The target is a zinc finger CHC2-type domain-containing protein from Gammaproteobacteria.

Target sequence: MSERIPQDFIDDLIERADIGEVIGRRVEIKKAGKEFKACCPFHNEKTPSFTVSPEKGFYHCFGCGAHGTALGFLMDYERLTFVEAIEEVAKMLGVKYLREKKI

Starting nanobody binder, numbered sequentially along the chain: QVQLQESGGGLVQPGGSLRLSCAASGRISSWGSISWFRQAPGKEREFVAVAMWRFGEIFYADSVQGRFTVSRDDAKNTVYLQMNSLKPEDTAVYYCAILLTPYSGRYYDYWGQGTQVTVSA

Folding the sequences together gives this model.
């Protein structure tokens, strides 16, 4: 049985996700104004260049160029599949998601 | 499949300017991004700038902030890197790289072949 997650649900999930909470549960981030900063979890460095913008919903590393949404972070950092990342963010938001059935 | 073509490199004197182009063939998601990287001989590749489609956000490495500007021509599916006040340390092969989806920035989907920028008196 093939299942697909509606694109508008994916887009809504990304926009509603609290990326600061998603990343903060996994990486020690420190508030710096409206953003959070940390040493990048994706490359070795001692100077913080990893920035999280909860207001805009993305992260970015000025050192290695890594960037993405909460979904991308989970897939790269936790090695989750796309569906697993969707499920994780949906659980954090307290929402049920519906998969399109293939007829 | 997306193909990337860089152009605009060359030899320039310190203080000069160049404009690099990165033309993409193919569809780019509204969640996608195009980044510029550079690699000097004997050094690791380093991040230069990124243009994110969804938010219109553009970020620069500290070493180029204020001197380099990224712009987009969505009709031509092209990103430009305007490099002003060039210094000898900007000498490198410049690459563009594309991320087609919002899922990861670490795993760029496609890379260009690079264009050489040389800054010397």
């Amino acid at each position: 049985m093939s299942e697909r997650i509606p694109q508008d649900f994916i887009d809504d999930l990304i926009e509603r996700a609290d990326i600061g909470e998603v990343i903060g549960r996994r990486v020690e981030i420190k508030k710096a104004g409206k953003e959070f900063k940390a040493c990048c979890p994706f490359h070795n460095e001692k100077t913080p260049s990893f920035t999280v913008s909860p207001e805009k919903g993305f992260y970015h590393c000025f050192g290695c160029g890594a960037h993405g949404t909460a979904l991308g972070f989970l897939m790269d950092y936790e090695r989750l599949t796309f569906v697993e990342a969707i499920e994780e963010v949906a659980k954090m938001l307290g929402v049920k998601y519906l998969r399109e059935k293939k007829i | 499949q997306v193909q990337l073509q860089e152009s605009g490199g060359g030899l320039v004197q310190p203080g000069g300017s160049l404009r690099l182009s990165c033309a993409a063939s193919g569809r780019i998601s509204s969640w996608g991004s195009i980044s510029w990287f550079r690699q000097a001989p004997g050094k690791e590749r380093e991040f230069v700038a990124v243009a994110m489609w969804r938010f219109g956000e553009i970020f620069y490495a500290d070493s180029v902030q204020g001197r380099f500007t990224v712009s987009r021509d969505d009709a031509k599916n092209t990103v430009y890197l305007q490099m002003n006040s060039l210094k000898p340390e900007d000498t490198a092969v410049y690459y563009c790289a594309i991320l087609l989806t919002p899922y990861s920035g670490r795993y760029y989907d496609y890379w260009g072949q690079g264009t050489q920028v040389t800054v010397s008196a």

All structures and outcomes described here are computed predictions, not measurements.

## Step 1: positions 33 and 55

The first replacements in the binder are serine 33 to glutamine and phenylalanine 55 to methionine. Ser33, in CDR1, lies against the target's His67 and hydrogen-bonds to it, while Phe55, in CDR2, only grazes target Lys56 and Phe58.

In silico, affinity falls far below that of the starting sequence, which remains the working design. The variant cannot be placed reliably on the target. Glutamine may be too long for serine's place, though either replacement could be responsible.

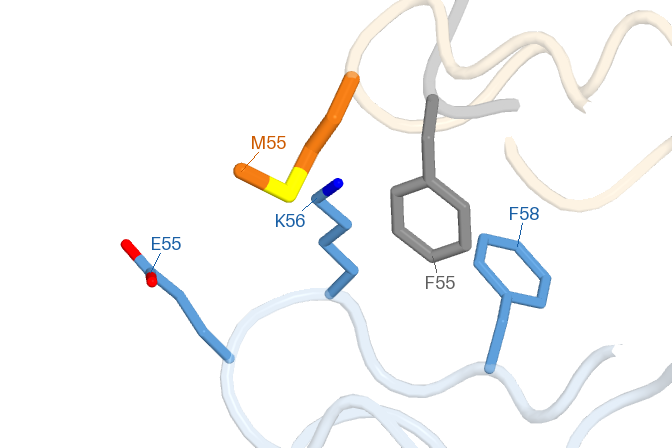
Phenylalanine 55 to methionine near target Lys56 and Phe58, with the old side chain gray, the new one orange and target residues blue. Dashes in these pictures mark polar contacts in a single prediction; some don't hold up in repeat predictions, and the text doesn't count them.

## Step 2: positions 55 and 99

Next come phenylalanine 55 to tyrosine and, in CDR3, leucine 99 to phenylalanine. Phe55 makes only glancing contact, and Leu99 rests on target His67.

With both in place, the binder is predicted to roughly match the working design, and neither is kept. Tyr55 settles against target Lys56 and Phe99 still meets His67, so the larger side chains seem to fit without adding much.

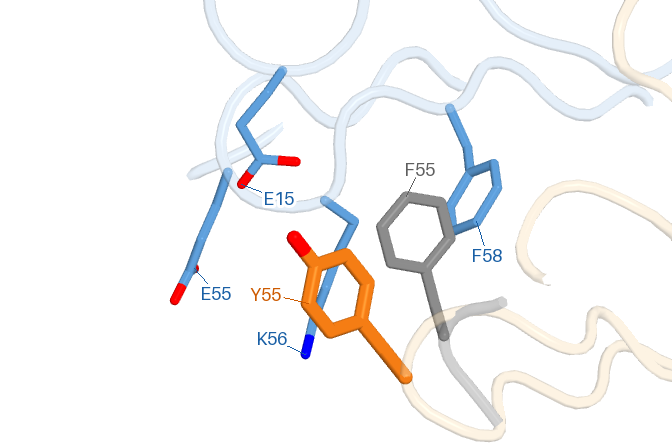
Phenylalanine 55 to tyrosine, with target Glu15, Glu55, Lys56 and Phe58.

## Step 3: positions 57 and 105

This step pairs glutamate 57 to leucine with glycine 105 to glutamine. Glu57 lies against target Lys56 and Phe58, forming a salt bridge with the lysine. Gly105 brushes target Asp76.

Predicted binding is impaired. Gln105 hydrogen-bonds to target Tyr59 and Asp76 and contacts Ala66 and His67, but Leu57 keeps only Phe58. The lost charge pair may outweigh the new hydrogen bonds.

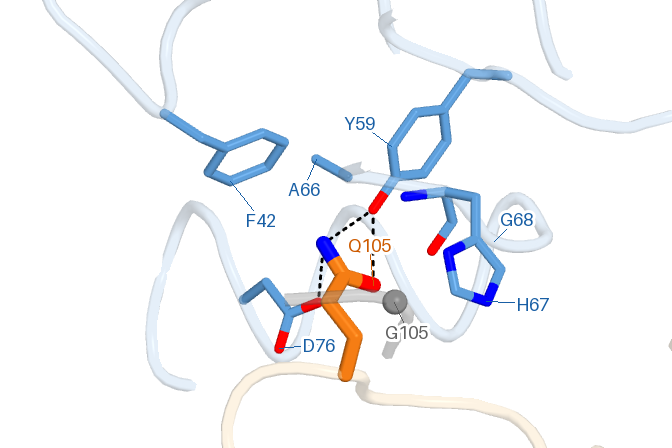
Glycine 105 to glutamine, with target Tyr59, Ala66, His67 and Asp76.

## Step 4: positions 52 and 102

The replacements are methionine 52 to tyrosine and proline 102 to leucine. Met52 touches target Phe58 and His67, and Pro102 touches target Thr69.

The target is expected to find this variant a looser partner. No dependable binding arrangement emerges, so contacts cannot explain the decline. A rigid ring might fit poorly where flexible methionine can adapt.

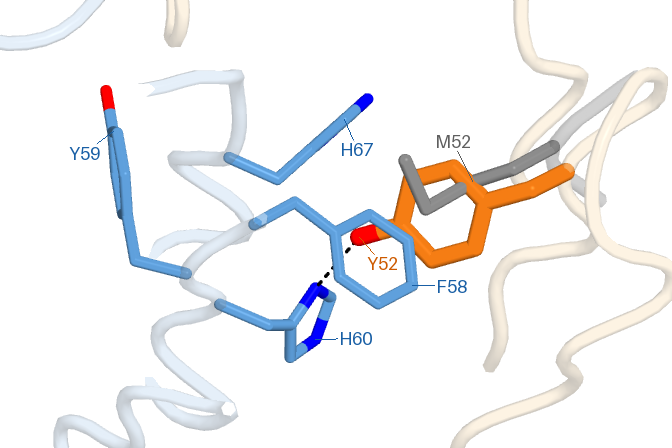
Methionine 52 to tyrosine, with target Phe58, His60 and His67.

## Step 5: positions 33 and 108

Here serine 33 to asparagine accompanies tyrosine 108 to glutamate. Both old residues touch target His67. Ser33 also hydrogen-bonds to it, and Tyr108 to the backbone of target Gly65.

The pair is a large predicted loss for binding, and the model finds no convincing complex. Asparagine may disturb serine's close fit, or glutamate may bring an unsatisfied charge to the interface.

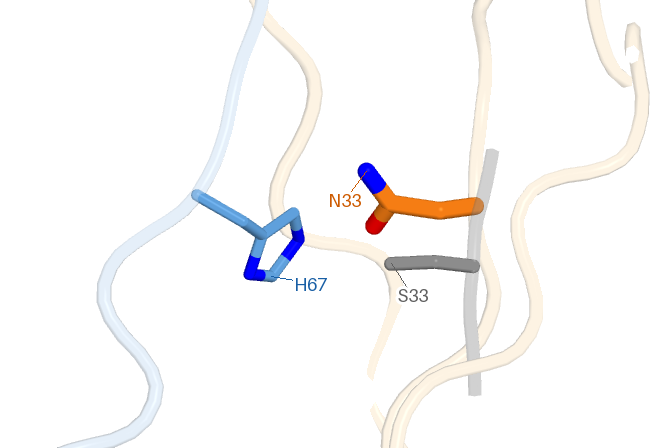
Serine 33 to asparagine, with target His67.

## Step 6: positions 57 and 103

Glutamate 57 to methionine changes the salt-bridge partner of target Lys56. Tyrosine 103 to phenylalanine removes the hydroxyl from a ring that rests on target Phe82.

Computed affinity declines relative to the working design, and the variant's placement is uncertain. As in step 3, an uncharged residue at binder position 57 may be costly, but the missing hydroxyl could matter too.

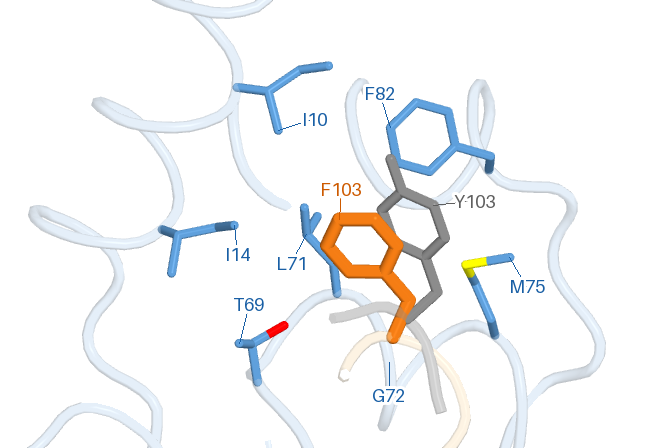
Tyrosine 103 to phenylalanine, with target Ile10, Ile14, Leu71 and Phe82.

## Step 7: positions 33 and 59

This step combines serine 33 to glycine with phenylalanine 59 to proline. Ser33 bonds to target His67, while Phe59 spans target Phe58, His60 and Phe62.

In the model, this binder greatly underperforms the working design and has no well-defined position on the target. Glycine lacks serine's hydroxyl, and proline both removes a broad aromatic surface and can distort a strand. Either could account for the result.

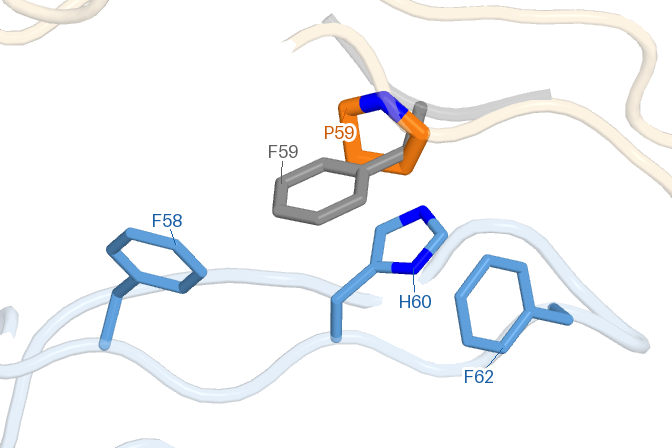
Phenylalanine 59 to proline, laid onto the working design's pose, with target Phe58, His60 and Phe62.

## Step 8: positions 107 and 108

Neighbours in CDR3 change together: tyrosine 107 to leucine and tyrosine 108 to histidine. Tyr107 skims target Asp76, and Tyr108 contacts target His67 and the Gly65 backbone.

Modelled binding is essentially preserved, and the working design stays as it is. Leu107 still skims Asp76, while His108 loses the Gly65 hydrogen bond and hardly reaches His67. That bond therefore appears dispensable here.

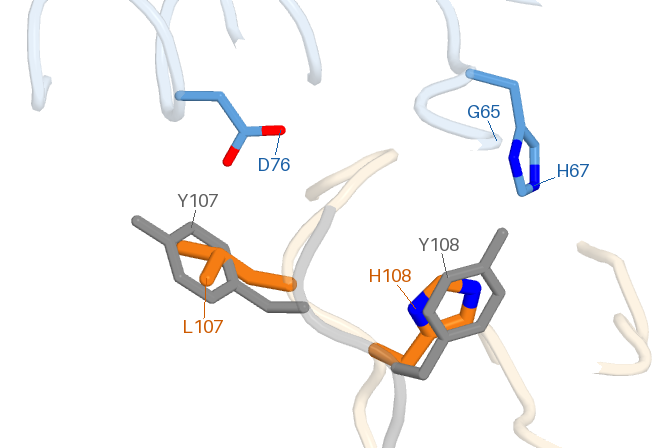
Tyrosine 107 to leucine and tyrosine 108 to histidine, with target Gly65, His67 and Asp76.

## Step 9: positions 33 and 54

The replacements are serine 33 to proline and arginine 54 to asparagine. Ser33 hydrogen-bonds to target His67, and Arg54 forms a salt bridge with Glu15 on a target helix.

The prediction is for a far looser partner, with no trustworthy bound structure. Proline cannot supply serine's hydroxyl and restricts the backbone, although this step alone cannot separate that from the lost charge.

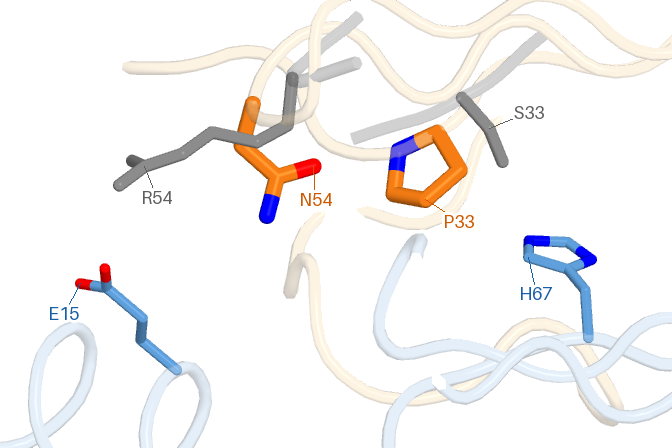
Serine 33 to proline and arginine 54 to asparagine, with target Glu15 and His67.

## Step 10: positions 54 and 107

Arginine 54 to asparagine returns, now with tyrosine 107 to phenylalanine. Arg54 pairs with target Glu15, and Tyr107 lightly touches target Asp76.

The combination is roughly binding-neutral in the model and is not kept. Asn54 has no steady contact, Phe107 rests on Asp76, and binder Pro102 gains a backbone hydrogen bond with target Thr69. The Glu15 salt bridge seems expendable, which points to Pro33 as the likelier problem in step 9.

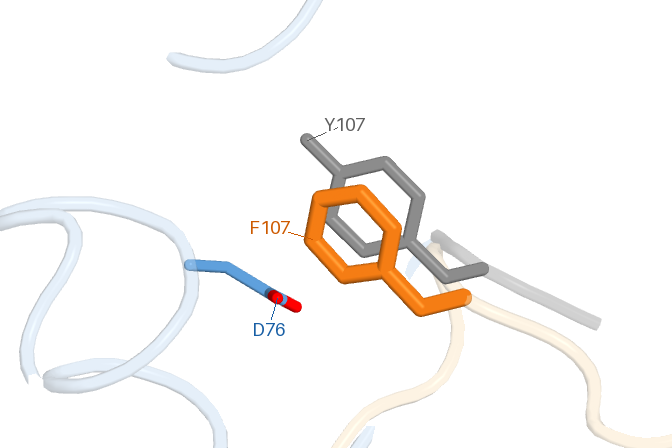
Tyrosine 107 to phenylalanine, with target Asp76.

## Step 11: positions 52 and 54

Methionine 52 to tyrosine is now paired with arginine 54 to aspartate. Met52 sits against target Phe58 and His67, and Arg54 bridges to target Glu15.

In silico, affinity drops steeply, and the complex cannot be modelled with confidence. Both variants carrying Tyr52 fare poorly, consistent with crowding. Asp54 may add repulsion by putting a negative charge near Glu15.

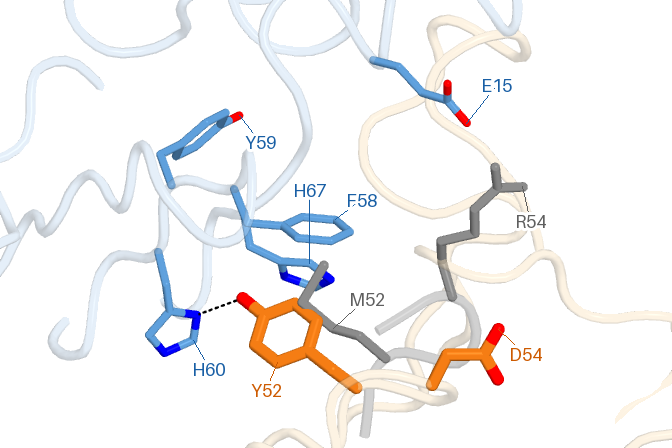
Methionine 52 to tyrosine and arginine 54 to aspartate, with target Glu15, Phe58 and His67.

## Step 12: positions 57 and 59

This step makes glutamate 57 to tryptophan and phenylalanine 59 to threonine. Glu57 engages target Lys56 and Phe58, and Phe59 covers target Phe58, His60 and Phe62.

The binder is predicted to perform about as well as the working design, which is retained. Trp57 spreads over target Phe58, His60 and His67, while Thr59 keeps only Phe62. Elsewhere, binder Arg54 switches from target Glu15 to Asp11, and binder Trp31 leaves target Ile14 and Thr69. The new tryptophan plausibly supplies the aromatic cover that position 59 gives up, and may offset the lost Lys56 salt bridge.

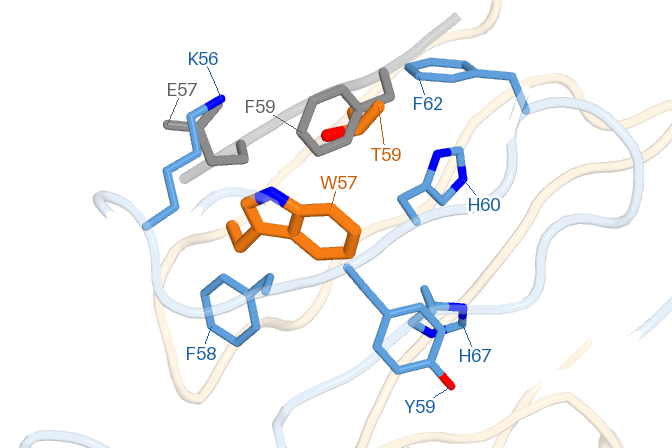
Glutamate 57 to tryptophan and phenylalanine 59 to threonine, with target Lys56, Phe58, His60, Phe62 and His67.

## Step 13: positions 102 and 107

The replacements are proline 102 to leucine and tyrosine 107 to arginine. Pro102 rests on target Thr69, and Tyr107 just reaches target Asp76.

Predicted binding is improved, and this variant becomes the working design. Leu102 lies against target Gly68, and its backbone hydrogen-bonds to both the backbone and side chain of Thr69. Arg107 still only grazes Asp76. Unlike proline, leucine has a backbone NH to donate, which may help, though neither replacement is tested alone.

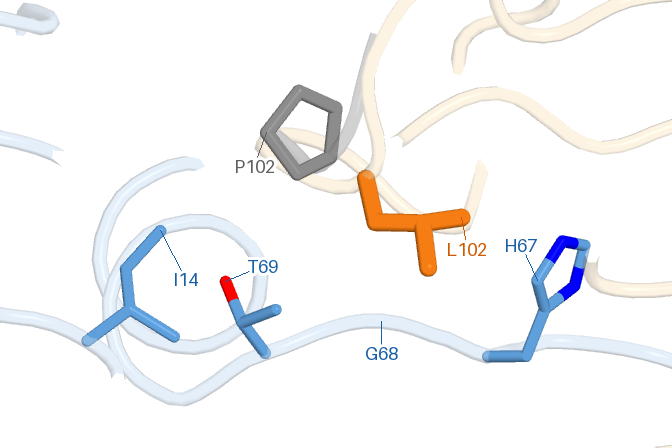
Proline 102 to leucine, with target Ile14, His67, Gly68 and Thr69.

## Step 14: positions 99 and 103

Next come leucine 99 to isoleucine and tyrosine 103 to arginine. Leu99 touches target His67. In the current working design, Tyr103 sits among target Ile10, Ile14, Leu71 and Phe82, with hydrogen bonds to Gln7 and, backbone to backbone, Gly72.

The pair is a large predicted gain for binding, and both enter the working design. Ile99 hardly meets His67. Arg103 retains Gln7, Ile10 and Ile14 and adds a salt bridge to target Asp11, while binder Arg107 now pairs with target Asp76. Arginine seems suited to this helix because its hydrocarbon stem can cover the isoleucines while its charged tip reaches the aspartate. Ile99 may also contribute by letting the loop settle differently.

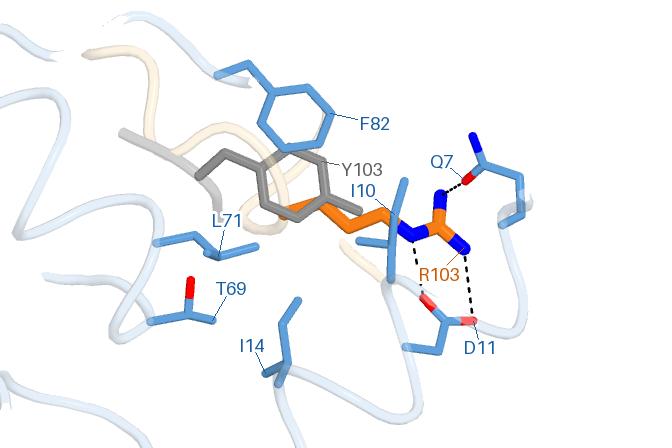
Tyrosine 103 to arginine, with target Gln7, Ile10, Asp11, Ile14 and Phe82.

## Step 15: positions 55 and 59

This step pairs phenylalanine 55 to serine with phenylalanine 59 to isoleucine. Phe55 by now lies across target Lys56, Gly57, Phe58 and Thr69, and Phe59 meets target Phe58 and His60.

The target is expected to find this a much looser partner. Ser55 only brushes Phe58, Ile59 keeps just His60, and binder Arg107 loses its salt bridge. The likely cost is aromatic packing around Phe58, with no tryptophan to compensate as in step 12.

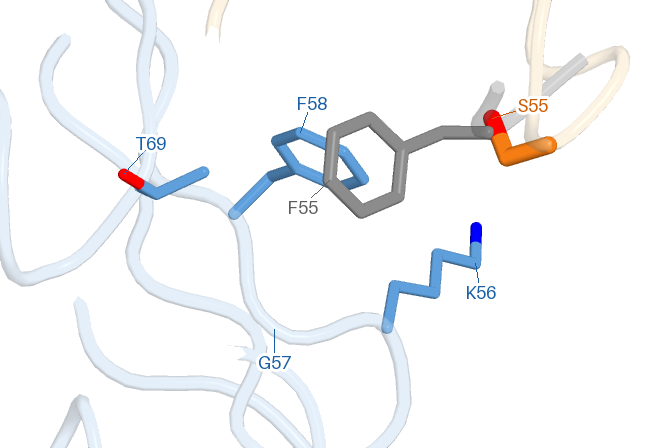
Phenylalanine 55 to serine, with target Lys56, Gly57, Phe58 and Thr69.

## Step 16: positions 59 and 102

Here phenylalanine 59 to leucine accompanies leucine 102 to proline. Phe59 contacts target Phe58 and His60. Leu102 touches target His67 and bonds through its backbone to Thr69.

This is a large computed loss for binding. Leu59 holds only His60, and Pro102 meets target Ile14 in place of leucine's partners. Binder Phe55 also loses Phe58 and Thr69. The result fits a role for both the ring at 59 and the backbone bond at 102, without separating them.

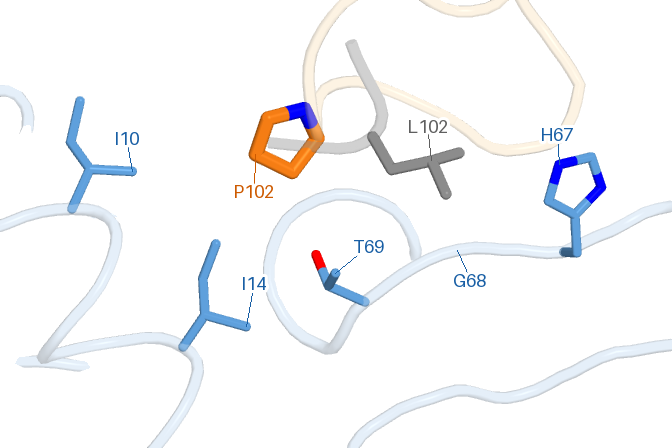
Leucine 102 to proline, with target Ile14, His67 and Thr69.

## Step 17: positions 33 and 50

The replacements are serine 33 to arginine and valine 50 to asparagine. Both old residues lie against target His67, with serine supplying a hydrogen bond.

Modelled affinity falls far below that of the working design. Asn50 hydrogen-bonds to target His60, His67 and the Gly65 backbone, but Arg33 scarcely touches His67 and Gly68. The new bonds may not repay the loss of serine's fit or the cost of taking asparagine out of water.

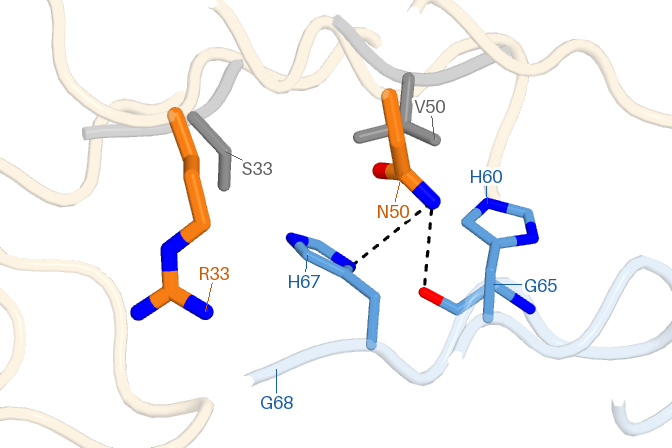
Serine 33 to arginine and valine 50 to asparagine, with target His60, Gly65, His67 and Gly68.

## Step 18: positions 102 and 107

This step makes leucine 102 to valine and arginine 107 to valine. Leu102 engages target His67 and Thr69, and Arg107 forms a salt bridge with target Asp76.

With both in place, the binder is predicted to underperform the working design. Val102 only skims Thr69, and Val107 makes no lasting contact. Valine's shorter reach and branching near the backbone may unsettle position 102, and the lost charge pair may add to the cost.

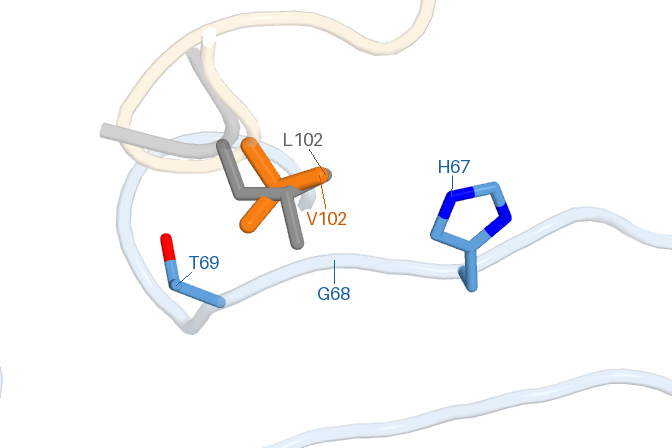
Leucine 102 to valine, with target His67, Gly68 and Thr69.

## What the predictions favor

The best design comes from step 14 and is predicted to bind far better than the start. It carries leucine 99 to isoleucine, proline 102 to leucine, tyrosine 103 to arginine and tyrosine 107 to arginine.

Final sequence: QVQLQESGGGLVQPGGSLRLSCAASGRISSWGSISWFRQAPGKEREFVAVAMWRFGEIFYADSVQGRFTVSRDDAKNTVYLQMNSLKPEDTAVYYCAIILTLRSGRRYDYWGQGTQVTVSA

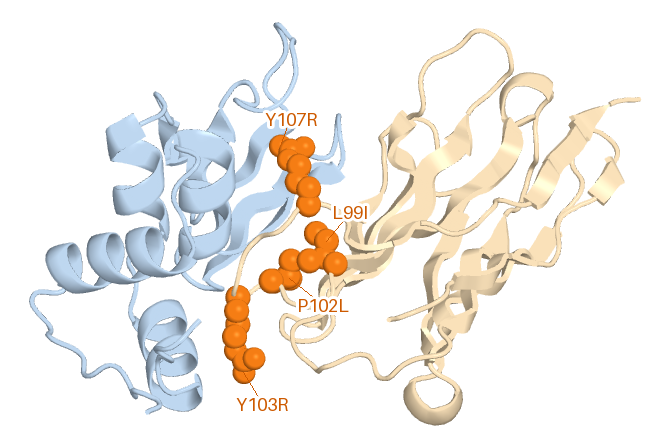
The final complex, with the target pale blue, the binder pale orange and side chains that differ from the start as orange spheres.

In the binder's CDR3, the predictions favor arginines at 103 and 107, facing target Asp11 and Asp76, and leucine at 102, with its backbone bonded to target Thr69. These arrive in pairs, Ile99 among them, so their individual contributions are inferred.

Around target His67, they favor a small hydrogen-bonding serine at binder position 33, alongside nonpolar Val50 and flexible Met52. The target strand bearing Phe58 and His60 appears to want aromatic cover, supplied by binder Phe55 and Phe59, with Glu57 pairing with target Lys56 nearby. Binder positions 54 and 108 tolerate some change.

The changes to avoid, all judged in pairs, are replacing Ser33, putting tyrosine at 52, placing acids at 54 or 108, exchanging Glu57 for leucine or methionine, and trading Leu102 for proline or valine. The predictions also argue against stripping aromatic rings from CDR2 unless another ring takes over their place on the target.